# A minibinder against a bacterial VRR-NUC domain

The binder covered a stretch of loop, neighboring strand residues and one side of a helix on a bacterial VRR-NUC domain-containing protein. This surface mixed exposed hydrophobic side chains with backbone groups and charged residues.

Target sequence: MLEKDIEQYLVKRCKALGWLCPKFTSPGRRSVPDRIVIMPDARIAFVELKRGTIKASKAQAYEHDKLRKLGHLVFVIGSCQGVDRFIGEMS

Starting binder, 86 residues: MTKKQLFMKEIAKYAEYILLYDKMLGGSLTQELLFRMAKTVIEIHIVLAGKNKEDVKNVKEILKELKEMYKNGNTLEEFYEYVKNA

This is the structural model for those sequences.
């Protein structure tokens, strides 16, 4: 299963729930999470998509740490089952 | 395009998503909640800019305008038009 397939599944699941799941970018930054999920009560969670058991890169982990220190959730998701778990945790 | 304009374009994207989200919910969200969502997204970009003083300054200027517009009773849609057209 390709990373793109997992990402498409995440987007589809979020759409069905009425959660926004746009691509996330920050000008001048390269290793930020792939998606920002925006939920009804103004909750935000970041999602980094990785195929299988592949870990976030060192640069990605650095950016994730900044977001976690600000109090935001950052999920590294490697499967469709991981997407389902993420949704369960945030529901 | 200036560095500030790049951030304004990015922030306009999220303001648009927040407004679409409100529309999906039948326009039921308060301006307070809409502005809080936008504020949160802008503050995230400040943190990610980190030690880049120019980027931090540019995003803080946009945050200041968001706060002024909220204080003045503007809607998030008006803020969106500001960042979209700057």
């Amino acid at each position: 299963m390709l990373e793109k397939d997992i990402e498409q599944y995440l987007v589809k699941r979020c759409k069905a729930l009425g959660w926004l799941c746009p691509k996330f970018t920050s000008p001048g930054r390269r290793s930020v999470p792939d998606r920002i999920v925006i939920m009804p009560d103004a909750r935000i969670a970041f999602v980094e998509l990785k195929r299988g058991t592949i870990k976030a890169s060192k640069a990605q982990a650095y950016e994730h740490d900044k977001l976690r220190k600000l109090g935001h959730l950052v999920f590294v998701i490697g499967s469709c089952q991981g997407v389902d778990r993420f949704i369960g945790e945030m529901s | 395009m200036t560095k500030k304009q790049l951030f304004m374009k990015e922030i306009a994207k999220y303001a648009e998503y927040i407004l679409l989200y409100d529309k999906m919910l039948g326009g039921s969200l308060t301006q307070e909640l809409l502005f809080r969502m936008a504020k949160t997204v802008i503050e995230i970009h400040i943190v990610l800019a980190g030690k880049n003083k120019e980027d931090v300054k540019n995003v803080k200027e946009i945050l200041k305008e968001l706060k002024e517009m909220y204080k003045n009773g503007n809607t998030l849609e008006e803020f969106y038009e500001y960042v979209k057209n700057a």

All structures and binding outcomes here came from computation, and none was measured. In the starting model, binder helix 1 lay along the target's Pro22–Pro27 loop, while helix 2 ran from target Ala42 across Phe24 to Arg29 and Lys66. Each design made one substitution in the incumbent, the best design up to that point.

## Helix 3 and the edge at target Ala42

The first design, V56K, replaced a helix 3 valine that had no stable contact with the target. Predicted affinity was essentially unchanged, and the starting design remained the incumbent. The lysine made no lasting contact either, so this position probably lay outside the interface.

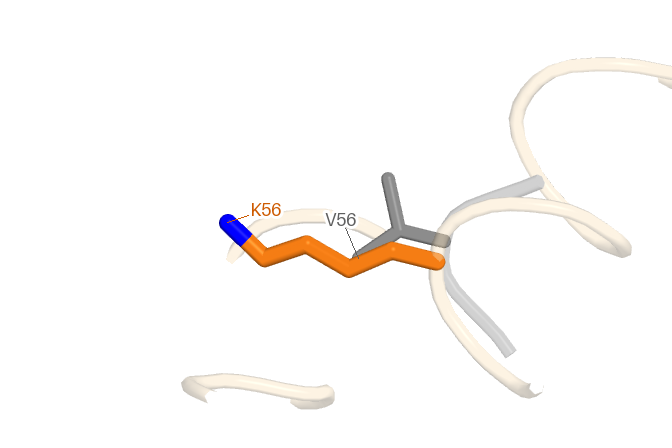
V56K has no target residue near enough to draw; close-ups show the old side chain in gray, the new one in orange and target residues in blue. Throughout, dashed lines are the polar contacts of just the one model drawn; a bond that most other predictions lack is treated as absent in the text.

L33F enlarged a helix 2 leucine that rested on target Ala42. The predicted effect was neutral, and the substitution was not kept. Phenylalanine reached target Asp41 as well as Ala42, but binder Thr40 lost target Ile44. Extra hydrophobic bulk apparently offered little at this edge.

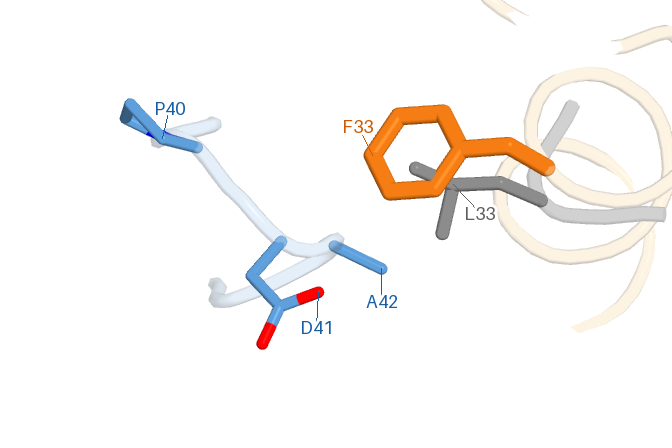
L33F is shown with target Pro40, Asp41 and Ala42.

## Along the target's Phe24–Arg29 stretch

Binder Ala49 formed a backbone hydrogen bond with target Arg29. With A49E, predicted affinity decreased sharply. Although a glutamate might have been expected to pair with the arginine, the complex could not be modelled reliably, leaving no contacts to explain the result.

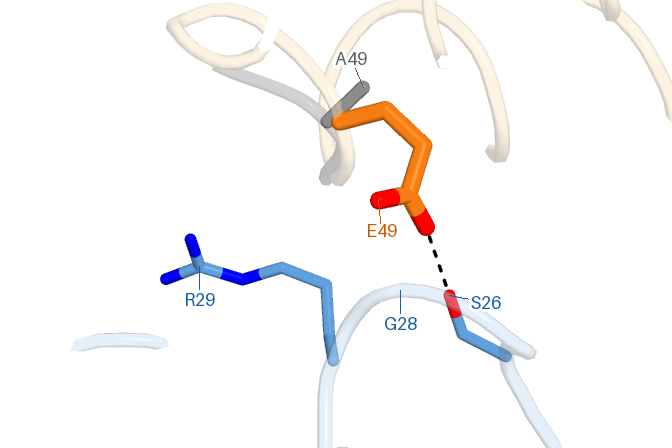
A49E is shown with target Ser26, Gly28 and Arg29.

H45M replaced a histidine that lay against target Phe24 and Ser26 and hydrogen-bonded to the serine. This was predicted to be harmful. Methionine only grazed target Ser26 and Pro27, and binder Ala49 and Asp55 both lost their bonds to target Arg29. The histidine's polar ring probably helped hold this loop against the binder.

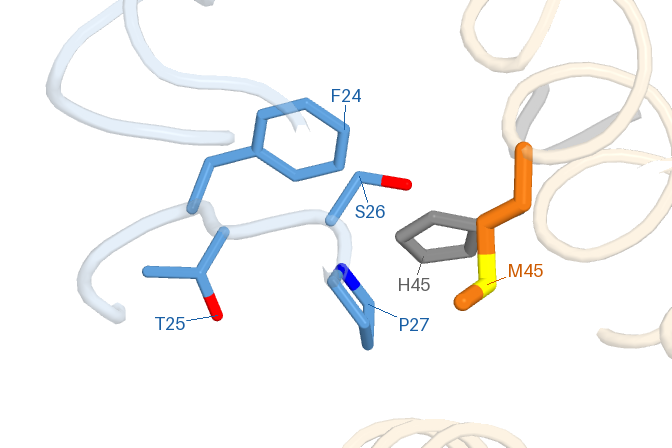
H45M is shown with target Phe24, Thr25, Ser26 and Pro27.

A49M put a long, uncharged side chain at the alanine whose backbone bonded to target Arg29. The predicted effect was negative. Methionine found no stable partner, and the salt bridge from binder Asp55 to that arginine disappeared too. Taken with A49E, this suggested that position 49 suited a small residue.

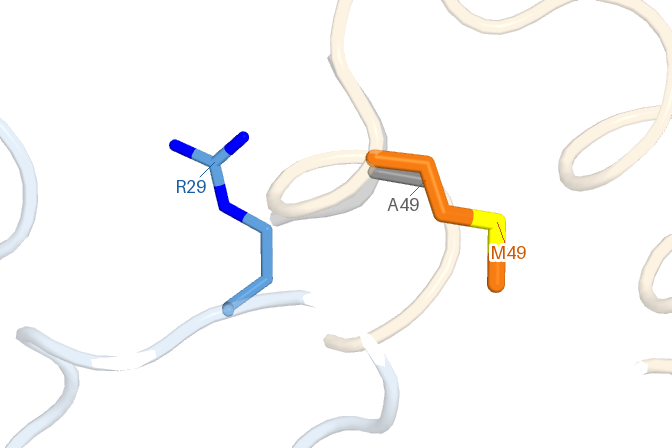
A49M is shown with target Arg29.

In helix 1, Glu10 hydrogen-bonded to target Thr25 and leaned on both Thr25 and Pro27. E10Y decreased predicted affinity. Tyrosine kept the packing but lost the hydrogen bond, probably because its hydroxyl could not take the place of the carboxylate.

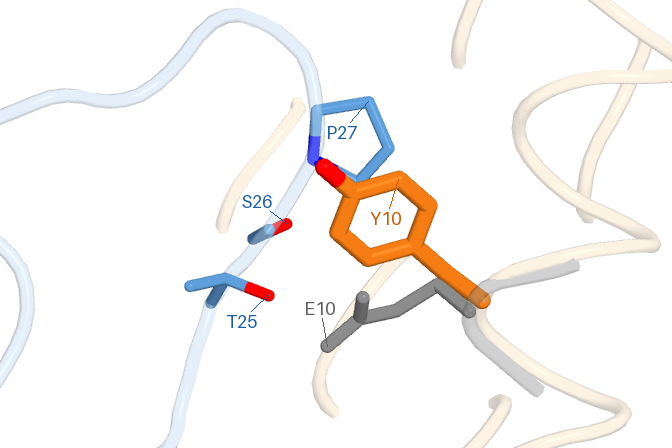
E10Y is shown with target Thr25, Ser26 and Pro27.

L48G removed a side chain that contacted target Phe24, Val32 and Leu67, at a residue whose backbone bonded to target Arg29 and Lys66. Predicted affinity fell. The pose shifted, glycine only brushed target Val32, and new helix 1 contacts did not compensate. Lost packing and glycine's low helix propensity were both plausible causes.

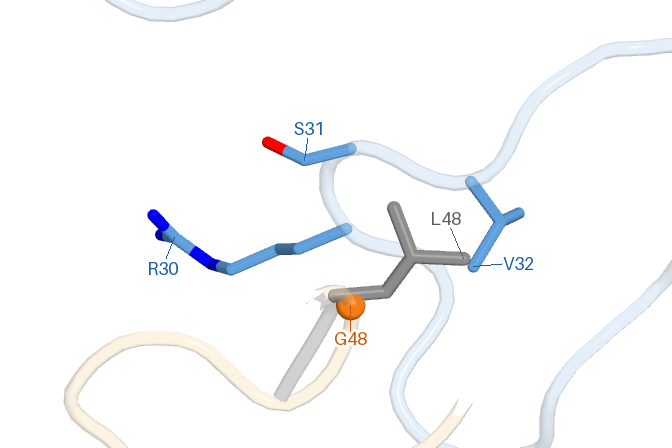
L48G is shown with target Arg30, Ser31 and Val32, with the old binder superimposed on the new pose.

L48A shortened the same leucine to a methyl group. The predicted effect was negative here as well. Alanine touched target Arg29 and kept the backbone bond to it, but no longer reached Phe24, Val32 or Leu67. Because alanine favors helices, missing side-chain reach seemed the likelier shared cause.

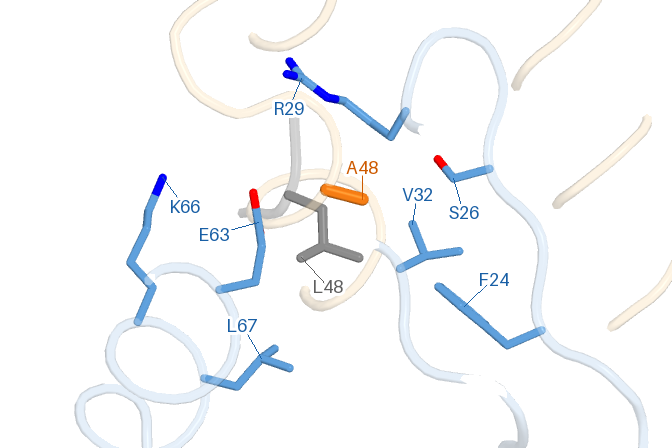
L48A is shown with target Phe24, Ser26, Arg29, Val32, Glu63, Lys66 and Leu67.

Binder Phe7 sat on target Pro27, and F7I exchanged its ring for a branched aliphatic group. The substitution was predicted to be harmful. No dependable binding geometry emerged, so the cause was uncertain, although aromatic rings often stack well on proline.

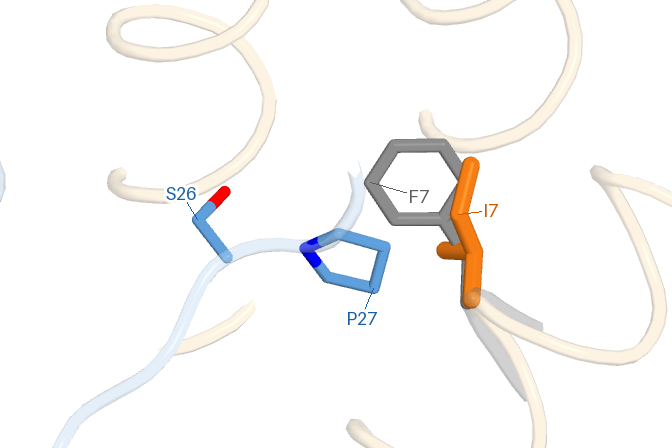
F7I is shown with target Ser26 and Pro27.

L48W introduced a large ring system where leucine had met target Phe24, Val32 and Leu67. Predicted affinity decreased, and the starting design was still the incumbent. The variant's placement on the target was uncertain. A rigid indole may have been too wide for the site.

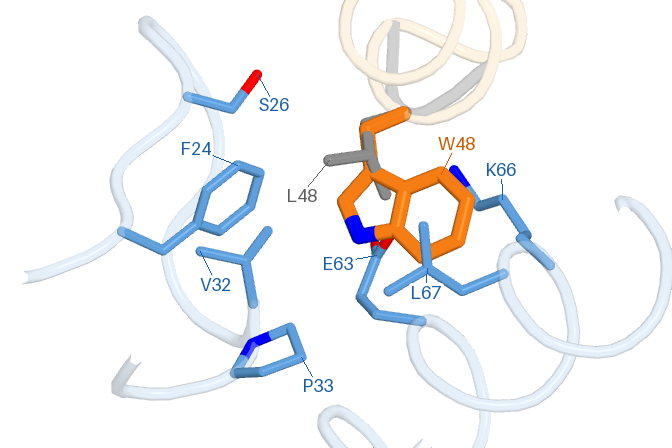
L48W, superimposed on the earlier design's pose, is shown with target Phe24, Ser26, Val32, Pro33, Glu63, Lys66 and Leu67.

## Helix 2, from target Ala42 to Phe24

L33K placed a positive charge at the leucine that rested on target Ala42. Predicted affinity increased greatly, and this design became the incumbent. Lysine still touched Ala42, while binder Tyr17 and Leu20 gained target Leu20, and binder Tyr21 traded target Pro40 for Ile38.

No salt bridge appeared, so the lysine's own contacts did not explain the gain. Since phenylalanine had been neutral, a flexible, charged residue may have suited this edge near target Asp41 and let helix 1 settle differently.

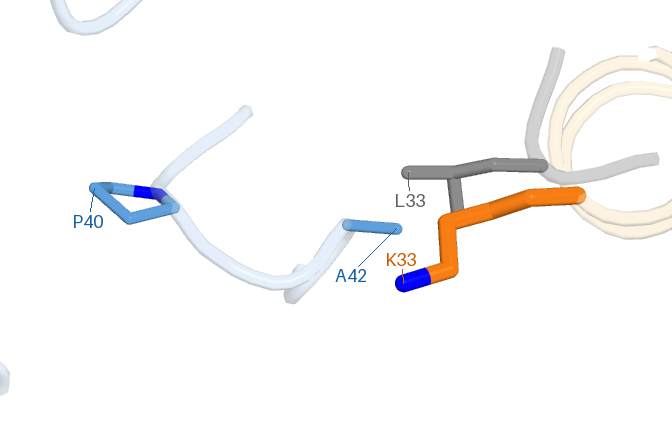
L33K is shown with target Pro40 and Ala42.

H45F kept a ring at the histidine that contacted target Phe24 and hydrogen-bonded to Ser26. The predicted effect was strongly negative. Phenylalanine packed against target Phe24, Ser26 and Pro27 but could not make the hydrogen bond, and binder Leu20 and Tyr21 lost their recently gained contacts. As with methionine, hydrophobic contact seemed a poor replacement for that bond.

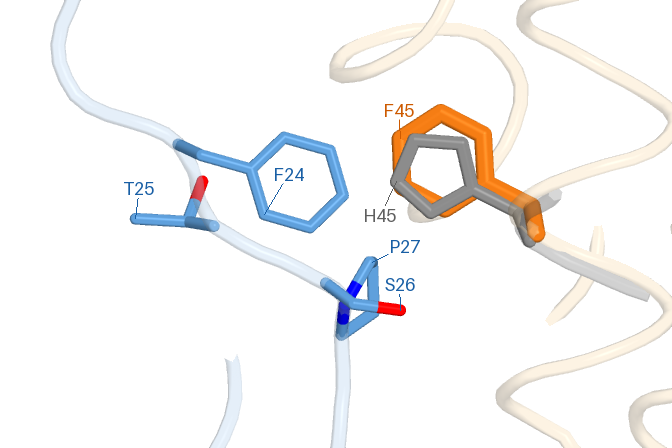
H45F is shown with target Phe24, Thr25, Ser26 and Pro27.

V41I added a carbon to a helix 2 valine that had no consistent target contact. It was predicted to be helpful, and the incumbent now carried L33K+V41I. Isoleucine reached Ile36 on a target strand, probably filling a small hydrophobic gap while preserving valine's branched shape.

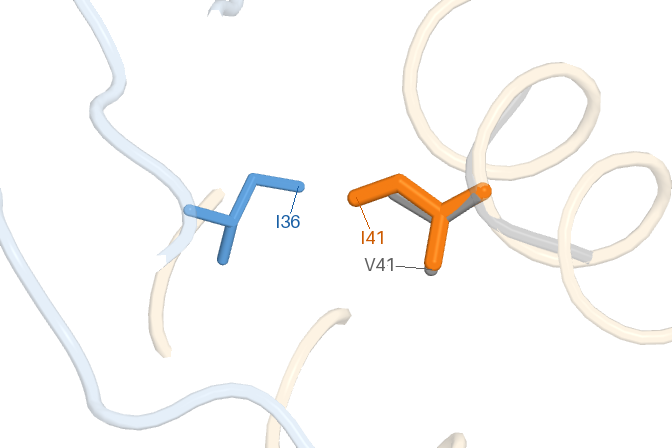
V41I is shown with target Ile36.

## Helix 1 and the end of helix 2

E10L made the glutamate that bonded to target Thr25 nonpolar. Predicted affinity dropped steeply. Leucine still lay against target Thr25 and Pro27, but the hydrogen bond was gone, as was the one from binder Lys13 to the backbone of target Lys23. Both substitutions at position 10 thus suggested that packing alone was insufficient.

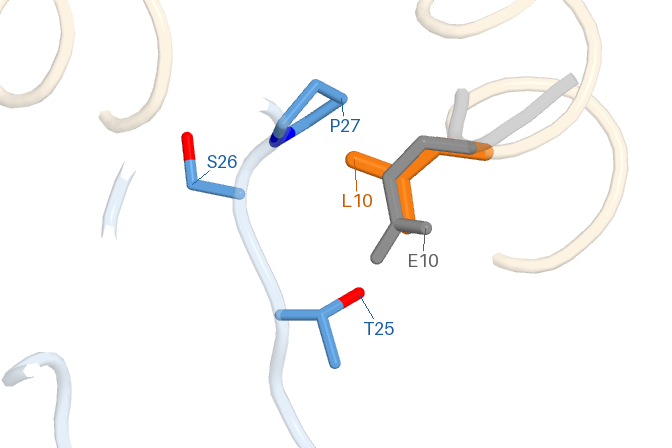
E10L is shown with target Thr25, Ser26 and Pro27.

In the incumbent, binder Met24 covered target Gly18 and Leu20. M24G was predicted to be very harmful. Glycine kept neither contact, so the substitution probably uncovered a useful hydrophobic patch, and it may also have loosened helix 1.

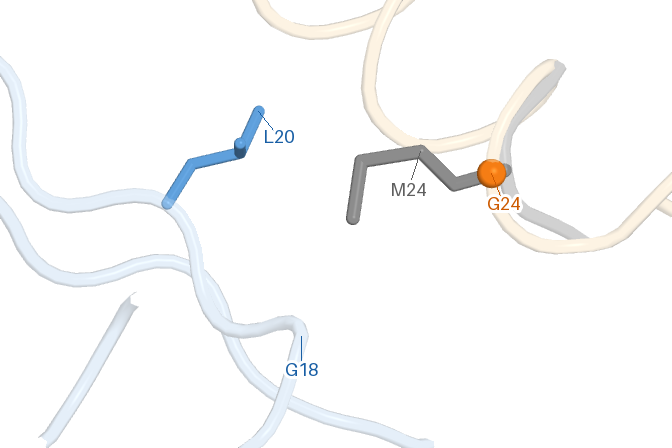
M24G is shown with target Gly18 and Leu20.

L48K put a charge at the leucine that contacted target Phe24, Val32 and Leu67 and made a backbone bond to Arg29. The predicted effect was positive, making L33K+V41I+L48K the incumbent. Lysine lay against target Phe24 and Phe46, kept the backbone bond and formed a salt bridge with target Glu63.

Its long, slender chain probably supplied packing that glycine and alanine could not, without tryptophan's width. The salt bridge apparently outweighed the nearby like charge of target Arg29.

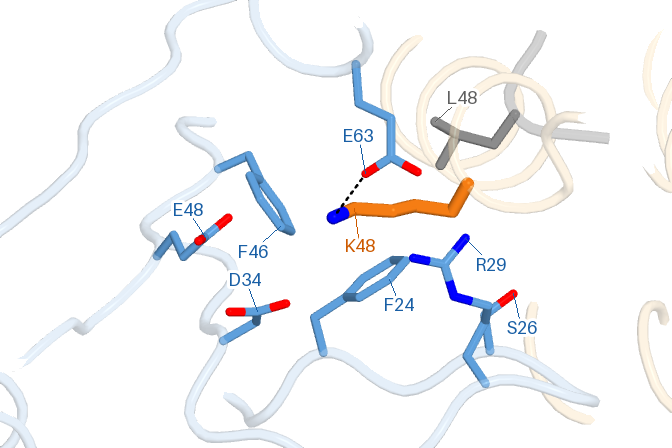
L48K is shown with target Phe24, Ser26, Arg29, Asp34, Phe46, Glu48 and Glu63.

## Beside target Leu20 and Pro22

L20F enlarged binder Leu20, which touched the target's own Leu20. Predicted affinity held about level, and the incumbent stayed. Phenylalanine met the same partner and gained no other, suggesting that either hydrophobic side chain served.

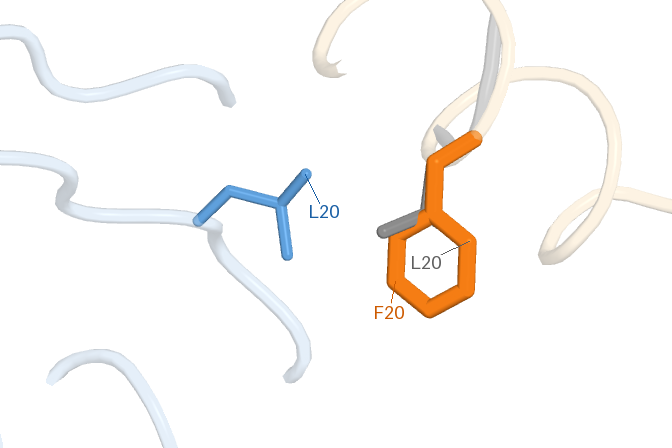
L20F is shown with target Leu20.

Binder Tyr17 lay on target Pro22, and Y17D replaced it with a short acidic residue. The change was predicted to be harmless but offered no clear gain, so it was not kept. Aspartate still touched the proline, and binder Tyr14 now reached it too, perhaps compensating for the missing ring.

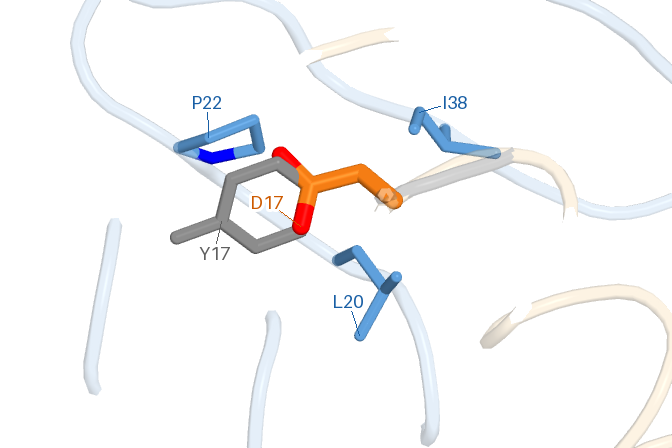
Y17D is shown with target Leu20, Pro22 and Ile38.

## The resulting complex

The best design overall was L33K+V41I+L48K. Its predicted affinity was far higher than that of the starting binder, and its interface was modelled with confidence.

Final sequence: MTKKQLFMKEIAKYAEYILLYDKMLGGSLTQEKLFRMAKTIIEIHIVKAGKNKEDVKNVKEILKELKEMYKNGNTLEEFYEYVKNA

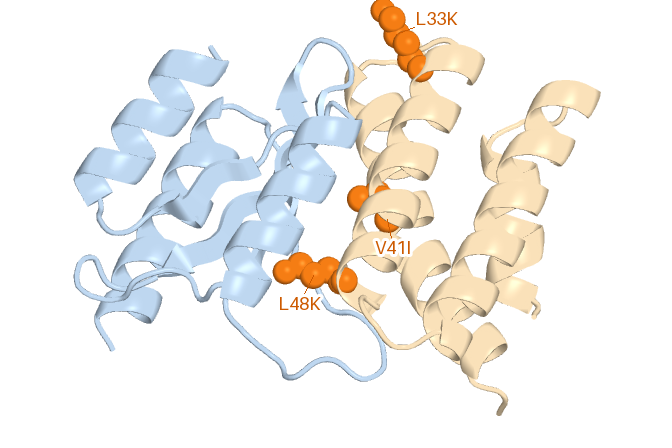
The whole final complex shows the target in pale blue and the binder in pale orange, with side chains that differ from the start as orange spheres.

## What this target wants from a binder

Along the target's Phe24–Pro27 loop, the predictions favored hydrogen bonding combined with packing: binder Glu10 for target Thr25, His45 for Ser26, and the ring of Phe7 on Pro27. They favored hydrophobic cover from binder Met24 over target Leu20 and from Ile41 against target Ile36. Binder Tyr14, Tyr21 and Ile44 also contacted the target throughout the comparison of starting and final models, but were never substituted.

Lysine was preferred at two binder positions. At 48 it ran along target Phe24 and Phe46 to reach Glu63, and at 33 it gave a large predicted gain for reasons that stayed unclear. Binder positions 17, 20 and 56 tolerated the one substitution each received.

The predictions argued against trading binder Glu10 or His45 for hydrophobic bulk, removing the ring at 7 or the side chain at 24, placing a tiny or very wide residue at 48, and lengthening Ala49 beside target Arg29.